The target was the DUF4376 domain-containing protein from Roseibium album.

Target sequence: MVQYGFFHPSIGYWETTGWPSDEYLLDYPSGWRQASPKPGENYHFDPDTDTWSPKLRAISRDEVNIERDRRNFLDIVFQGVNFQANQVSRGRISHVVTSAIAAIMAGAQVGDLSWHGQTDDFTWIAKDNTKVPMDAQTLLSLSQVMAERERRLVVAANSIKAMDPIPTDFKTNERYWP

Starting minibinder: SSEMERIALEIIRALNEARERLRQARRRGDSAAVIAALASRVDTLEQALRFVYNVYGFEYMSEETLKRVEEVLA

Modelled complex:
């Protein structure tokens, strides 16, 4: 759809989806002129130069938190296997960690795959749905890697949020993130 | 909560006992297999204590308990 832009000092900018008829143009306020059409929603018009510039906006602290969480919930490679580390997976492992600690206290040894108290091997499911047998010590190690990533991301996000202004490139500039 | 603090204190007790058993086994000249099993238990208990300290310590433990964990792991 072709857009045509117009400007008047007392009205500002407006546009149409087609060139107006001569009858409609006669109703336009005296002193109107054609203007460069608006490039997109978040642009500011400068009538003195007939140019559009992106509107400056402050990056919110919530936007930084969203990116922190996105990075935190990425899959994680642990001992050569790719595991989910999203919010659901992190909740599940946190519930199992208490059982792993209890098993260790009760004497569970490295290599013990029955530490959860059932007849089958304990397994943790990889991203590709492979059931990976894990002793209690290995489950703790996986949980610790997830927790350390979260800790480092929280620290990085707090550093970004303390900047004034918060950098507009915070999502893509890897120097801000661990 | 007091639950994670109790768990940490229980791990410390078990770790102290495991370290003593390992020291006694070495003194007696027990077999390499026995020494390895006891050393593995000490390592496992240290891992568990470090996990609880790193993940829950700041939010759920008193300063006294945090200091005690740090001394035990030092």
């Amino acid at each position: 759809m072709v857009q045509y832009g117009f400007f008047h000092p007392s009205i500002g900018y407006w546009e149409t989806t087609g060139w107006p008829s001569d009858e409609y143009l006669l109703d336009y306020p005296s002193g109107w002129r054609q203007a460069s059409p608006k490039p997109g929603e978040n642009y500011h018009f400068d009538p003195d130069t007939d140019t559009w510039s992106p509107k400056l906006r402050a990056i919110s602290r919530d936007e930084v938190n969203i990116e922190r969480d996105r990075r935190n919930f990425l899959d994680i490679v642990f001992q050569g296997v790719n595991f989910q580390a999203n919010q659901v997976s992190r909740g599940r492992i946190s519930h199992v960690v208490t059982s792993a600690i209890a098993a260790i206290m009760a004497g569970a040894q490295v290599g013990d795959l029955s530490w959860h108290g059932q007849t089958d091997d304990f397994t943790w499911i990889a991203k590709d749905n492979t059931k990976v047998p894990m002793d209690a010590q290995t489950l703790l190690s996986l949980s610790q890697v997830m927790a350390e990533r979260e800790r480092r991301l929280v620290v990085a996000a707090n550093s970004i949020k303390a900047m004034d202004p918060i950098p507009t490139d915070f999502k893509t500039n890897e120097r801000y993130w661990p | 909560s007091s639950e994670m603090e109790r768990i940490a204190l229980e791990i410390i007790r078990a770790l102290n006992e495991a370290r003593e058993r390992l020291r006694q086994a070495r003194r007696r000249g027990d077999s390499a297999a026995v020494i390895a099993a006891l050393a593995s238990r000490v390592d496992t208990l240290e891992q568990a204590l470090r996990f609880v300290y790193n993940v829950y310590g700041f939010e759920y433990m008193s300063e006294e308990t945090l200091k005690r964990v740090e001394e035990v792991l030092a």

All structures and binding outcomes described here were computed, and none was measured in an experiment.

The first mutant carried T44N, on the binder's second helix, where threonine had rested against target I104 and Q137 and hydrogen-bonded to Q137. Predicted binding improved greatly, and this became the current lead. Asparagine kept the Q137 bond and added one to the backbone of target A108. Elsewhere, binder S40 gained a hydrogen bond to Q109, while L45 and V55 settled against target M105 and Q144, respectively. An amide can both donate and accept hydrogen bonds, and this one probably helped by linking a target loop to a target helix.

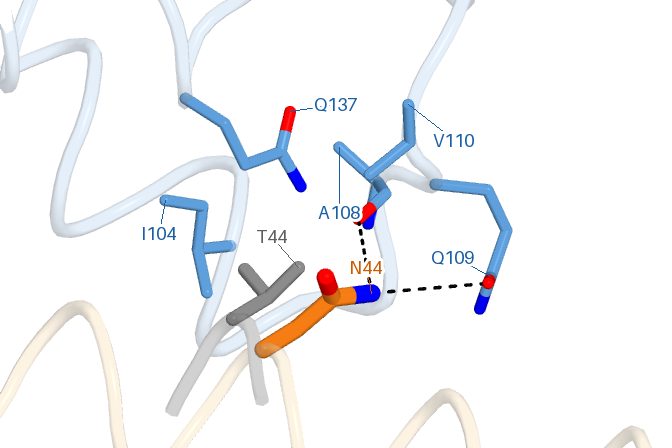
T44N near target I104, A108 and Q137, with the old side chain gray, the new one orange and target residues blue. Throughout, dashed lines are the polar contacts of just the one model drawn; the text goes by what most predictions agree on, which may be fewer bonds.

In I7L/S40M/V52E/V55E, I7 on the first helix and V52 on the second had grazed target I101, S40 had bonded to Q109, and V55 had leaned on Q144 and A147. Modelled binding was far down against the current lead, and no reliable pose emerged. Placing charged glutamates near nonpolar surface may have been costly, though no change was isolated.

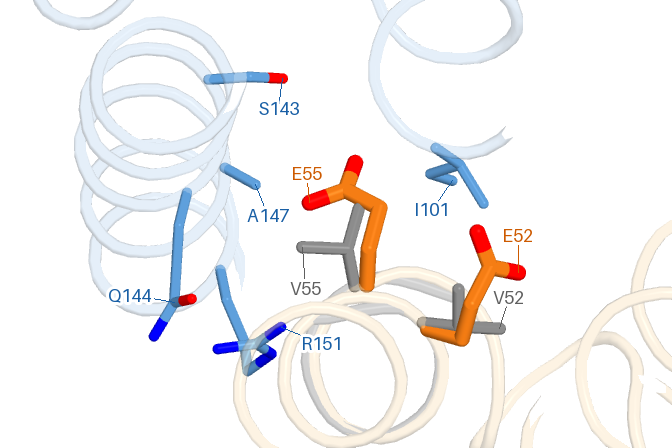
V52E and V55E, overlaid on the earlier design's pose, near target I101, Q144 and A147.

R41V/F51Y/V52I/N54Q altered the second helix. R41 had hydrogen-bonded to the backbone of target I104 and M105, and F51 had nestled among V97, I101, L140, S143 and Q144. V52 had brushed I101, and N54 had shared a backbone hydrogen bond with R151. The predicted outcome was a large loss of affinity. The binder could not be placed with confidence, so a poor fit for tyrosine's hydroxyl in that largely nonpolar patch was only one possible cause.

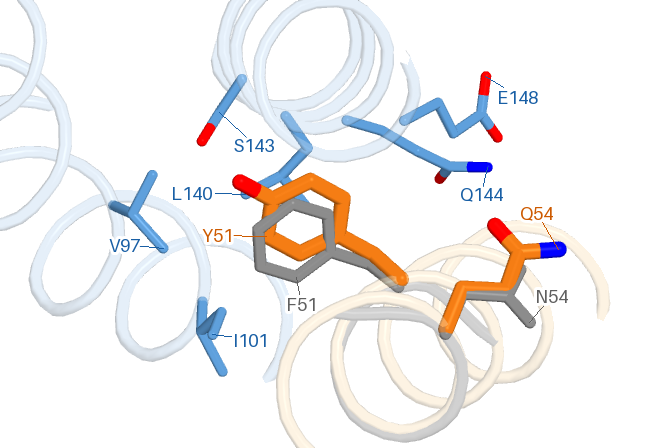
F51Y and N54Q, overlaid on the earlier design's pose, near target V97, I101, L140 and Q144.

R41H alone replaced the arginine that had bonded to the backbone of target I104 and M105. With it, expected engagement was enhanced, and the mutant became the current lead. Histidine only skimmed target I104, M105, G107 and Q109, while binder I7 gained packing against I101. The shorter side chain may have let the helices settle better, but the contacts did not clearly explain the gain.

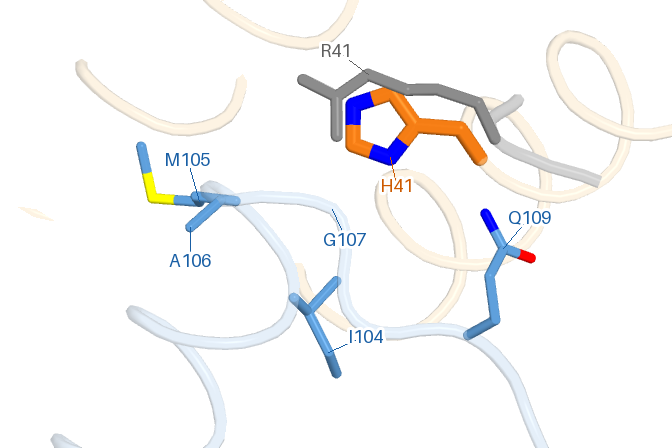
R41H beside target I104, M105, G107 and Q109.

S40G removed the second-helix hydroxyl that had bonded to target Q109. Predicted binding held about steady, and the change was not kept. Glycine made only faint contact with Q109, suggesting that the bond had been worth little.

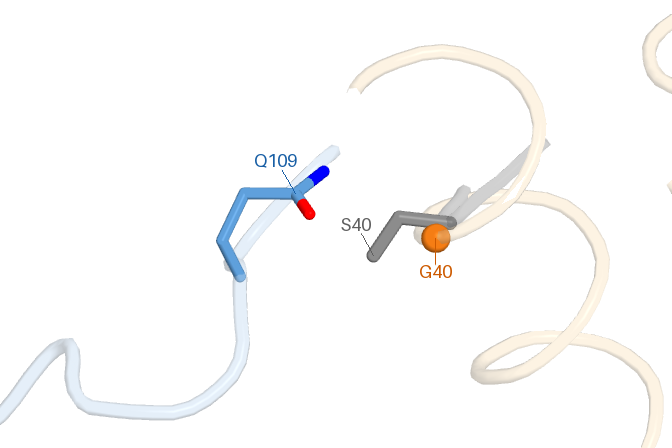
S40G beside target Q109.

I7W/F51T/N54R/V55A replaced I7, which lay against target I101, and F51, which covered the patch around I101 and L140. N54 had grazed Q144, and V55 had rested on Q144 and A147. Computed binding fell far below the current lead. Tryptophan spread across target T98, I101, A102 and M105, and binder E10, V52 and Y56 gained contacts. However, T51 retained only L140 and Q144, A55 only Q144, and R54 remained peripheral, while N44 lost both hydrogen bonds. The new contacts apparently could not compensate for a disrupted center.

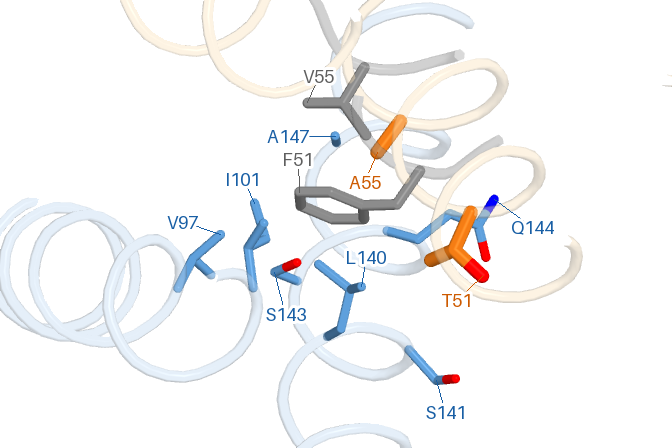
F51T and V55A among target V97, I101, L140, Q144 and A147.

In E10Q/S40G/Q47F/F58E, first-helix E10 had brushed target M105. On the second helix, S40 had bonded to Q109, Q47 had lain against Q137 and bonded to its backbone and to S141, and F58 had lacked a stable partner. The prediction was a gain of affinity, and all four changes entered the current lead. F47 lay against target Q137 and L140, although binder N44 lost its packing on Q137. Q10 and G40 made only light contact, and E58 none that lasted. Aromatic packing was a plausible reason for the gain, but Q47F was never tested alone.

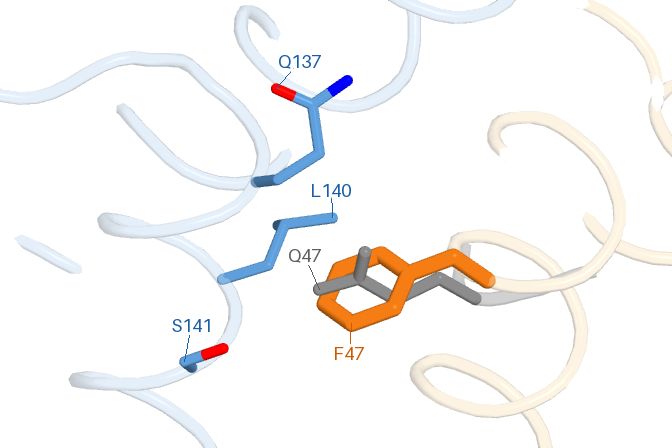
Q47F beside target Q137, L140 and S141.

L45G removed a second-helix leucine that had pressed against target I104 and M105. Engagement was predicted to be severely impaired. Glycine scarcely reached M105, and binder A48 lost its packing on I104, although N44 gained some. The likely costs were lost hydrophobic contact and glycine's tendency to destabilize helices.

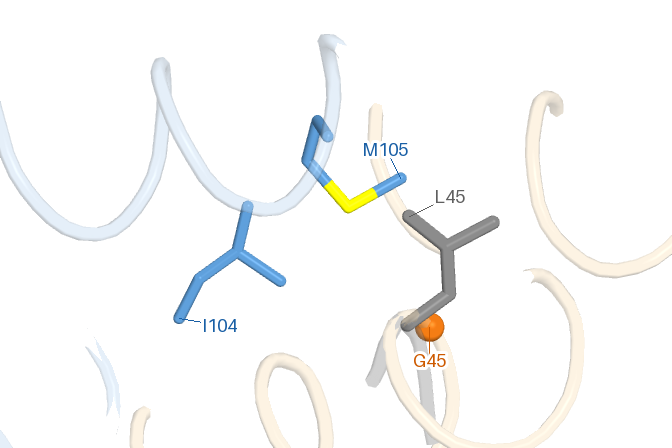
L45G beside target I104 and M105.

Q10E/G40S/N44Q/F47Q restored three starting residues and lengthened the amide at position 44. Q10 and G40 had skimmed target M105 and Q109, N44 had bridged A108 and Q137, and F47 had covered Q137 and L140. Predicted binding deteriorated sharply. Q44 held Q137 but missed A108, Q47 found no steady partner, E10 leaned on M105, and S40 only grazed Q109. Glutamine may have been too long for the bridge, though the reversions could also have contributed.

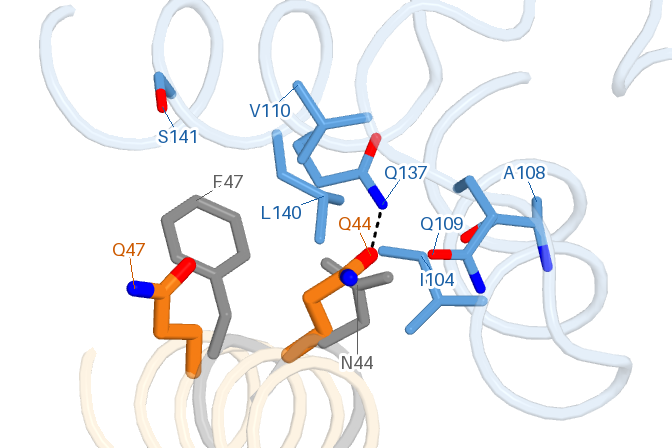
N44Q and F47Q near target A108, Q137, L140 and S141.

A37K replaced a second-helix alanine that had just reached target Q109. Modelled binding was essentially flat against the current lead, which stayed in place. Lysine also merely brushed Q109, as might be expected at the rim of an interface.

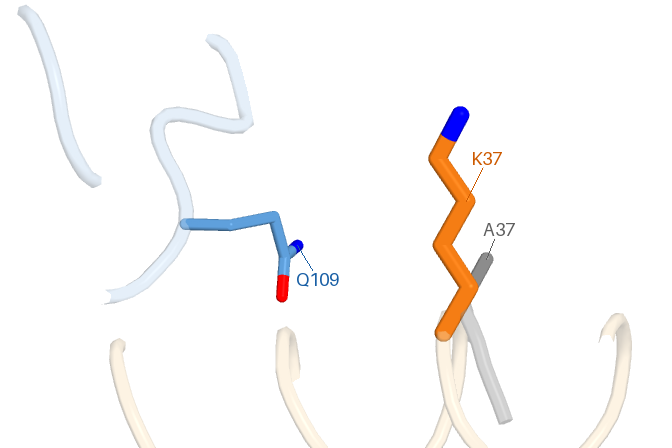
A37K beside target Q109.

M4V/A37R/H41L/F51I changed three lightly engaged residues: first-helix M4 near target T98, A37 near Q109, and H41 along the stretch from I104 to Q109. It also removed the F51 ring from the patch around I101 and L140. A large loss of affinity was predicted, with no trustworthy pose. Isoleucine perhaps could not cover the ring's surface, but its effect was inseparable from the others.

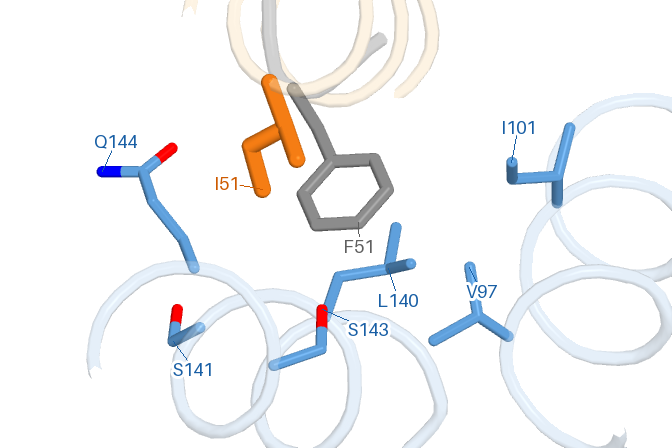
F51I among target V97, I101, L140, S143 and Q144.

In I7Q/N44M/L45I/F47I, I7 had rested on target I101, N44 had bonded to A108 and Q137, L45 had covered I104 and M105, and F47 had met Q137 and L140. With these changes, expected engagement was greatly impaired. M44 lay against I104, Q109 and Q137 without hydrogen bonds, and the other three kept only glancing contacts. These losses seemingly outweighed new packing by binder A14 and new bonds from H41 to the target backbone.

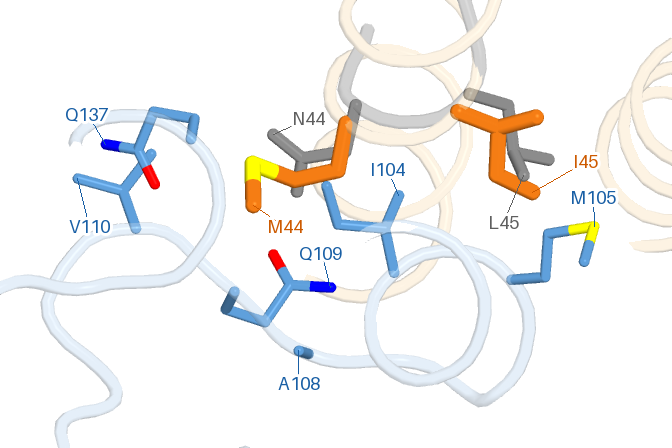
N44M and L45I near target I104, M105, A108 and Q137.

A48T enlarged a second-helix alanine that had sat against target I104. Predicted binding stayed roughly level, and the change was not carried forward. Threonine met I101 instead, while binder L45 lost its packing on I104 and F51 its packing on I101. Contact seemed to have been redistributed without net benefit.

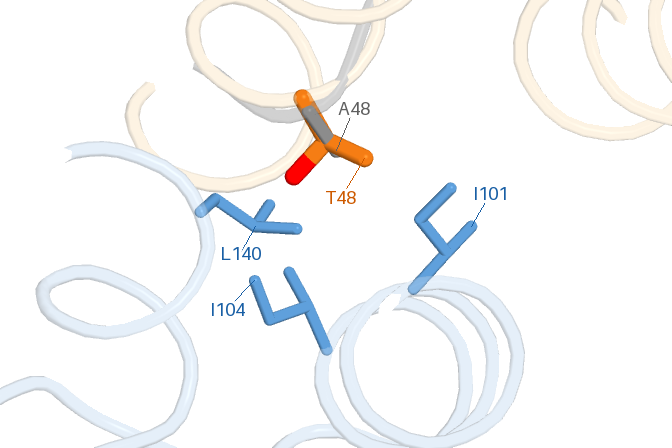
A48T among target I101, I104 and L140.

I11R/A37E/L45F/F51L involved both helices. I11 had lain against target I101 and M105, A37 had grazed Q109, L45 had covered I104 and M105, and F51 had occupied the patch around L140. Computed binding was far down from the current lead, and the complex had no dependable pose. Altering three hydrophobic contacts at once, one by adding a charge, probably spoiled the fit.

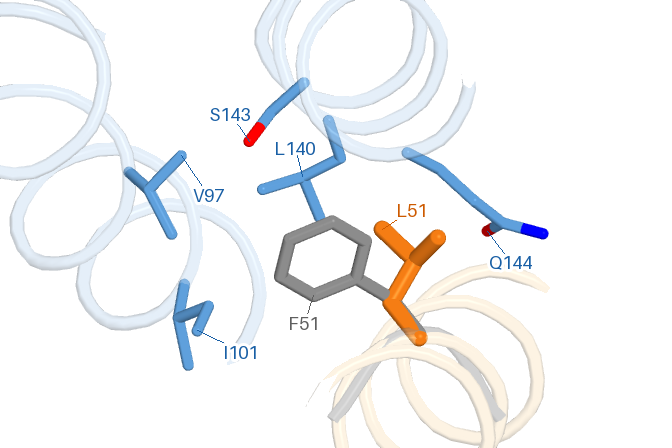
F51L, overlaid on the earlier design's pose, among target V97, I101, L140 and Q144.

In E3A/Q10R/N44F/L45R, first-helix E3 and Q10 had skimmed target T98 and M105, N44 had bridged A108 and Q137, and L45 had pressed on I104 and M105. The predicted outcome was a steep loss of affinity, and the binder's placement was uncertain. Phenylalanine cannot make the amide's hydrogen bonds, and arginine suits nonpolar surface poorly, so either could have contributed.

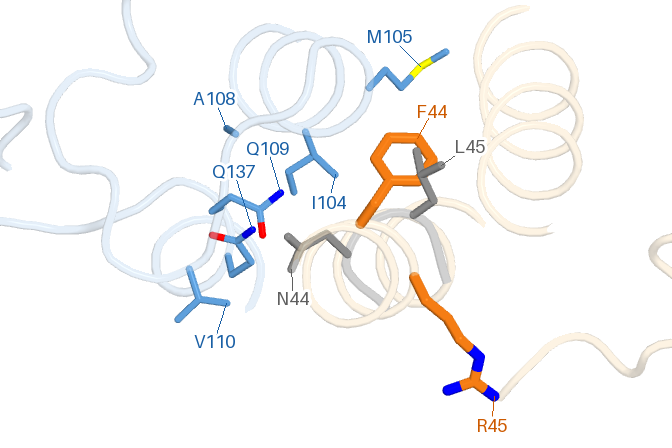
N44F and L45R, overlaid on the earlier design's pose, near target I104, M105, A108 and Q137.

N44I changed only the asparagine that had bonded to target A108 and Q137. Engagement was expected to be much weaker. Isoleucine fitted against I104, Q109 and Q137, and binder Q10 and H41 gained contacts, but both bridging bonds disappeared. This single change was strong evidence that the position depended on hydrogen bonding more than on packing.

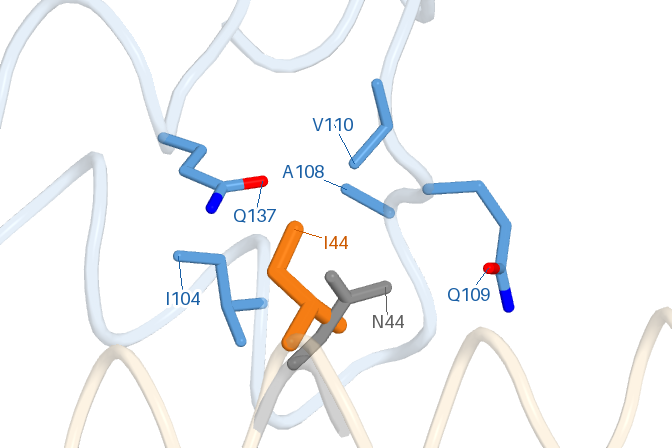
N44I among target I104, A108, Q109 and Q137.

E3L replaced a glutamate near the binder's amino terminus that had brushed target T98. Predicted binding held about steady, leaving the current lead unchanged. Leucine made no lasting contact, so the position probably contributed little.

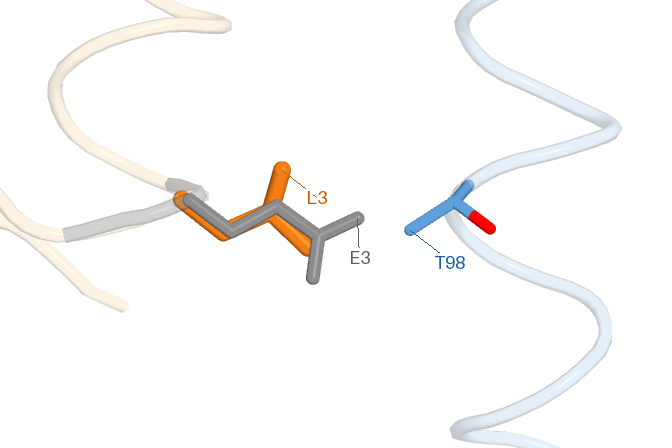
E3L near target T98.

N54D put a negative charge where the second helix had lightly met target Q144 and R151. Modelled binding was about flat against the current lead, and the change was not kept. Aspartate only grazed Q144 and formed no salt bridge to R151, which may be why the charge brought no benefit.

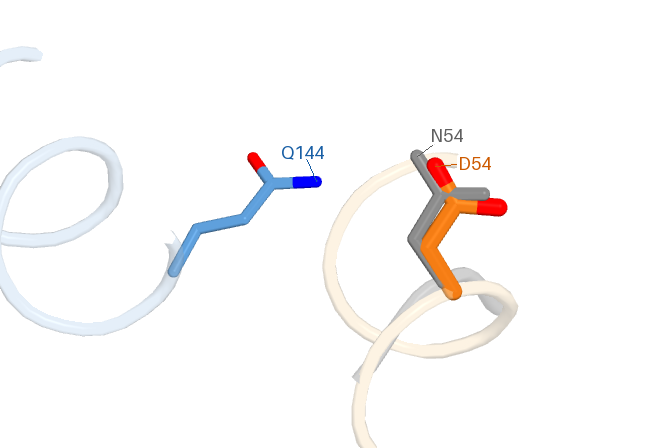
N54D beside target Q144.

The best design overall was the seventh mutant, which carried E10Q/S40G/R41H/T44N/Q47F/F58E relative to the start. Its interface was modelled with confidence, and its predicted binding was far better than that of the starting design.

Final sequence: SSEMERIALQIIRALNEARERLRQARRRGDSAAVIAALAGHVDNLEFALRFVYNVYGEEYMSEETLKRVEEVLA

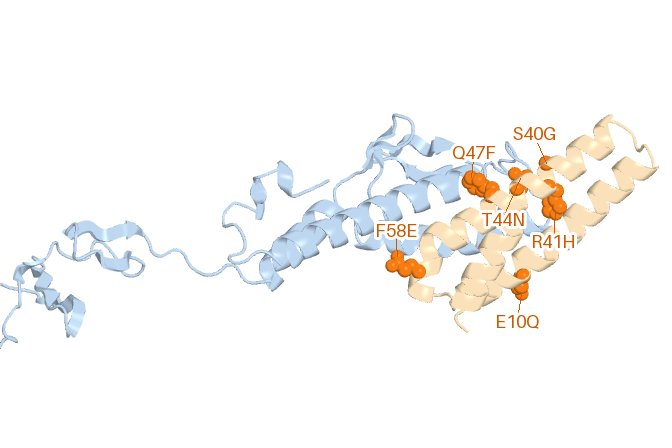
The final complex, with the target pale blue, the binder pale orange and side chains that differ from the start as orange spheres.

The predictions favored a binder with one precise polar anchor beside a broad hydrophobic face. The anchor was asparagine at position 44, bridging the backbone of target A108 and Q137. Threonine and isoleucine fared far worse in direct comparisons, as did combinations containing glutamine, methionine or phenylalanine there. The face consisted of binder I7, I11, L45 and a small residue at 48 over target I101, I104 and M105, along with F47 against Q137 and L140 and V55 against Q144 and A147. Binder F51 spanned the patch from V97 and I101 to L140, S143 and Q144, and every mutant replacing it fared far worse, although each also carried other changes.

At the rim, the predictions preferred histidine to arginine at binder position 41 and tolerated the single changes tried at 3, 37, 40 and 54. They argued against trading the anchor for nonpolar packing or stripping the side chain from position 45. Less directly, they also argued against replacing F51 or introducing charges into the hydrophobic face.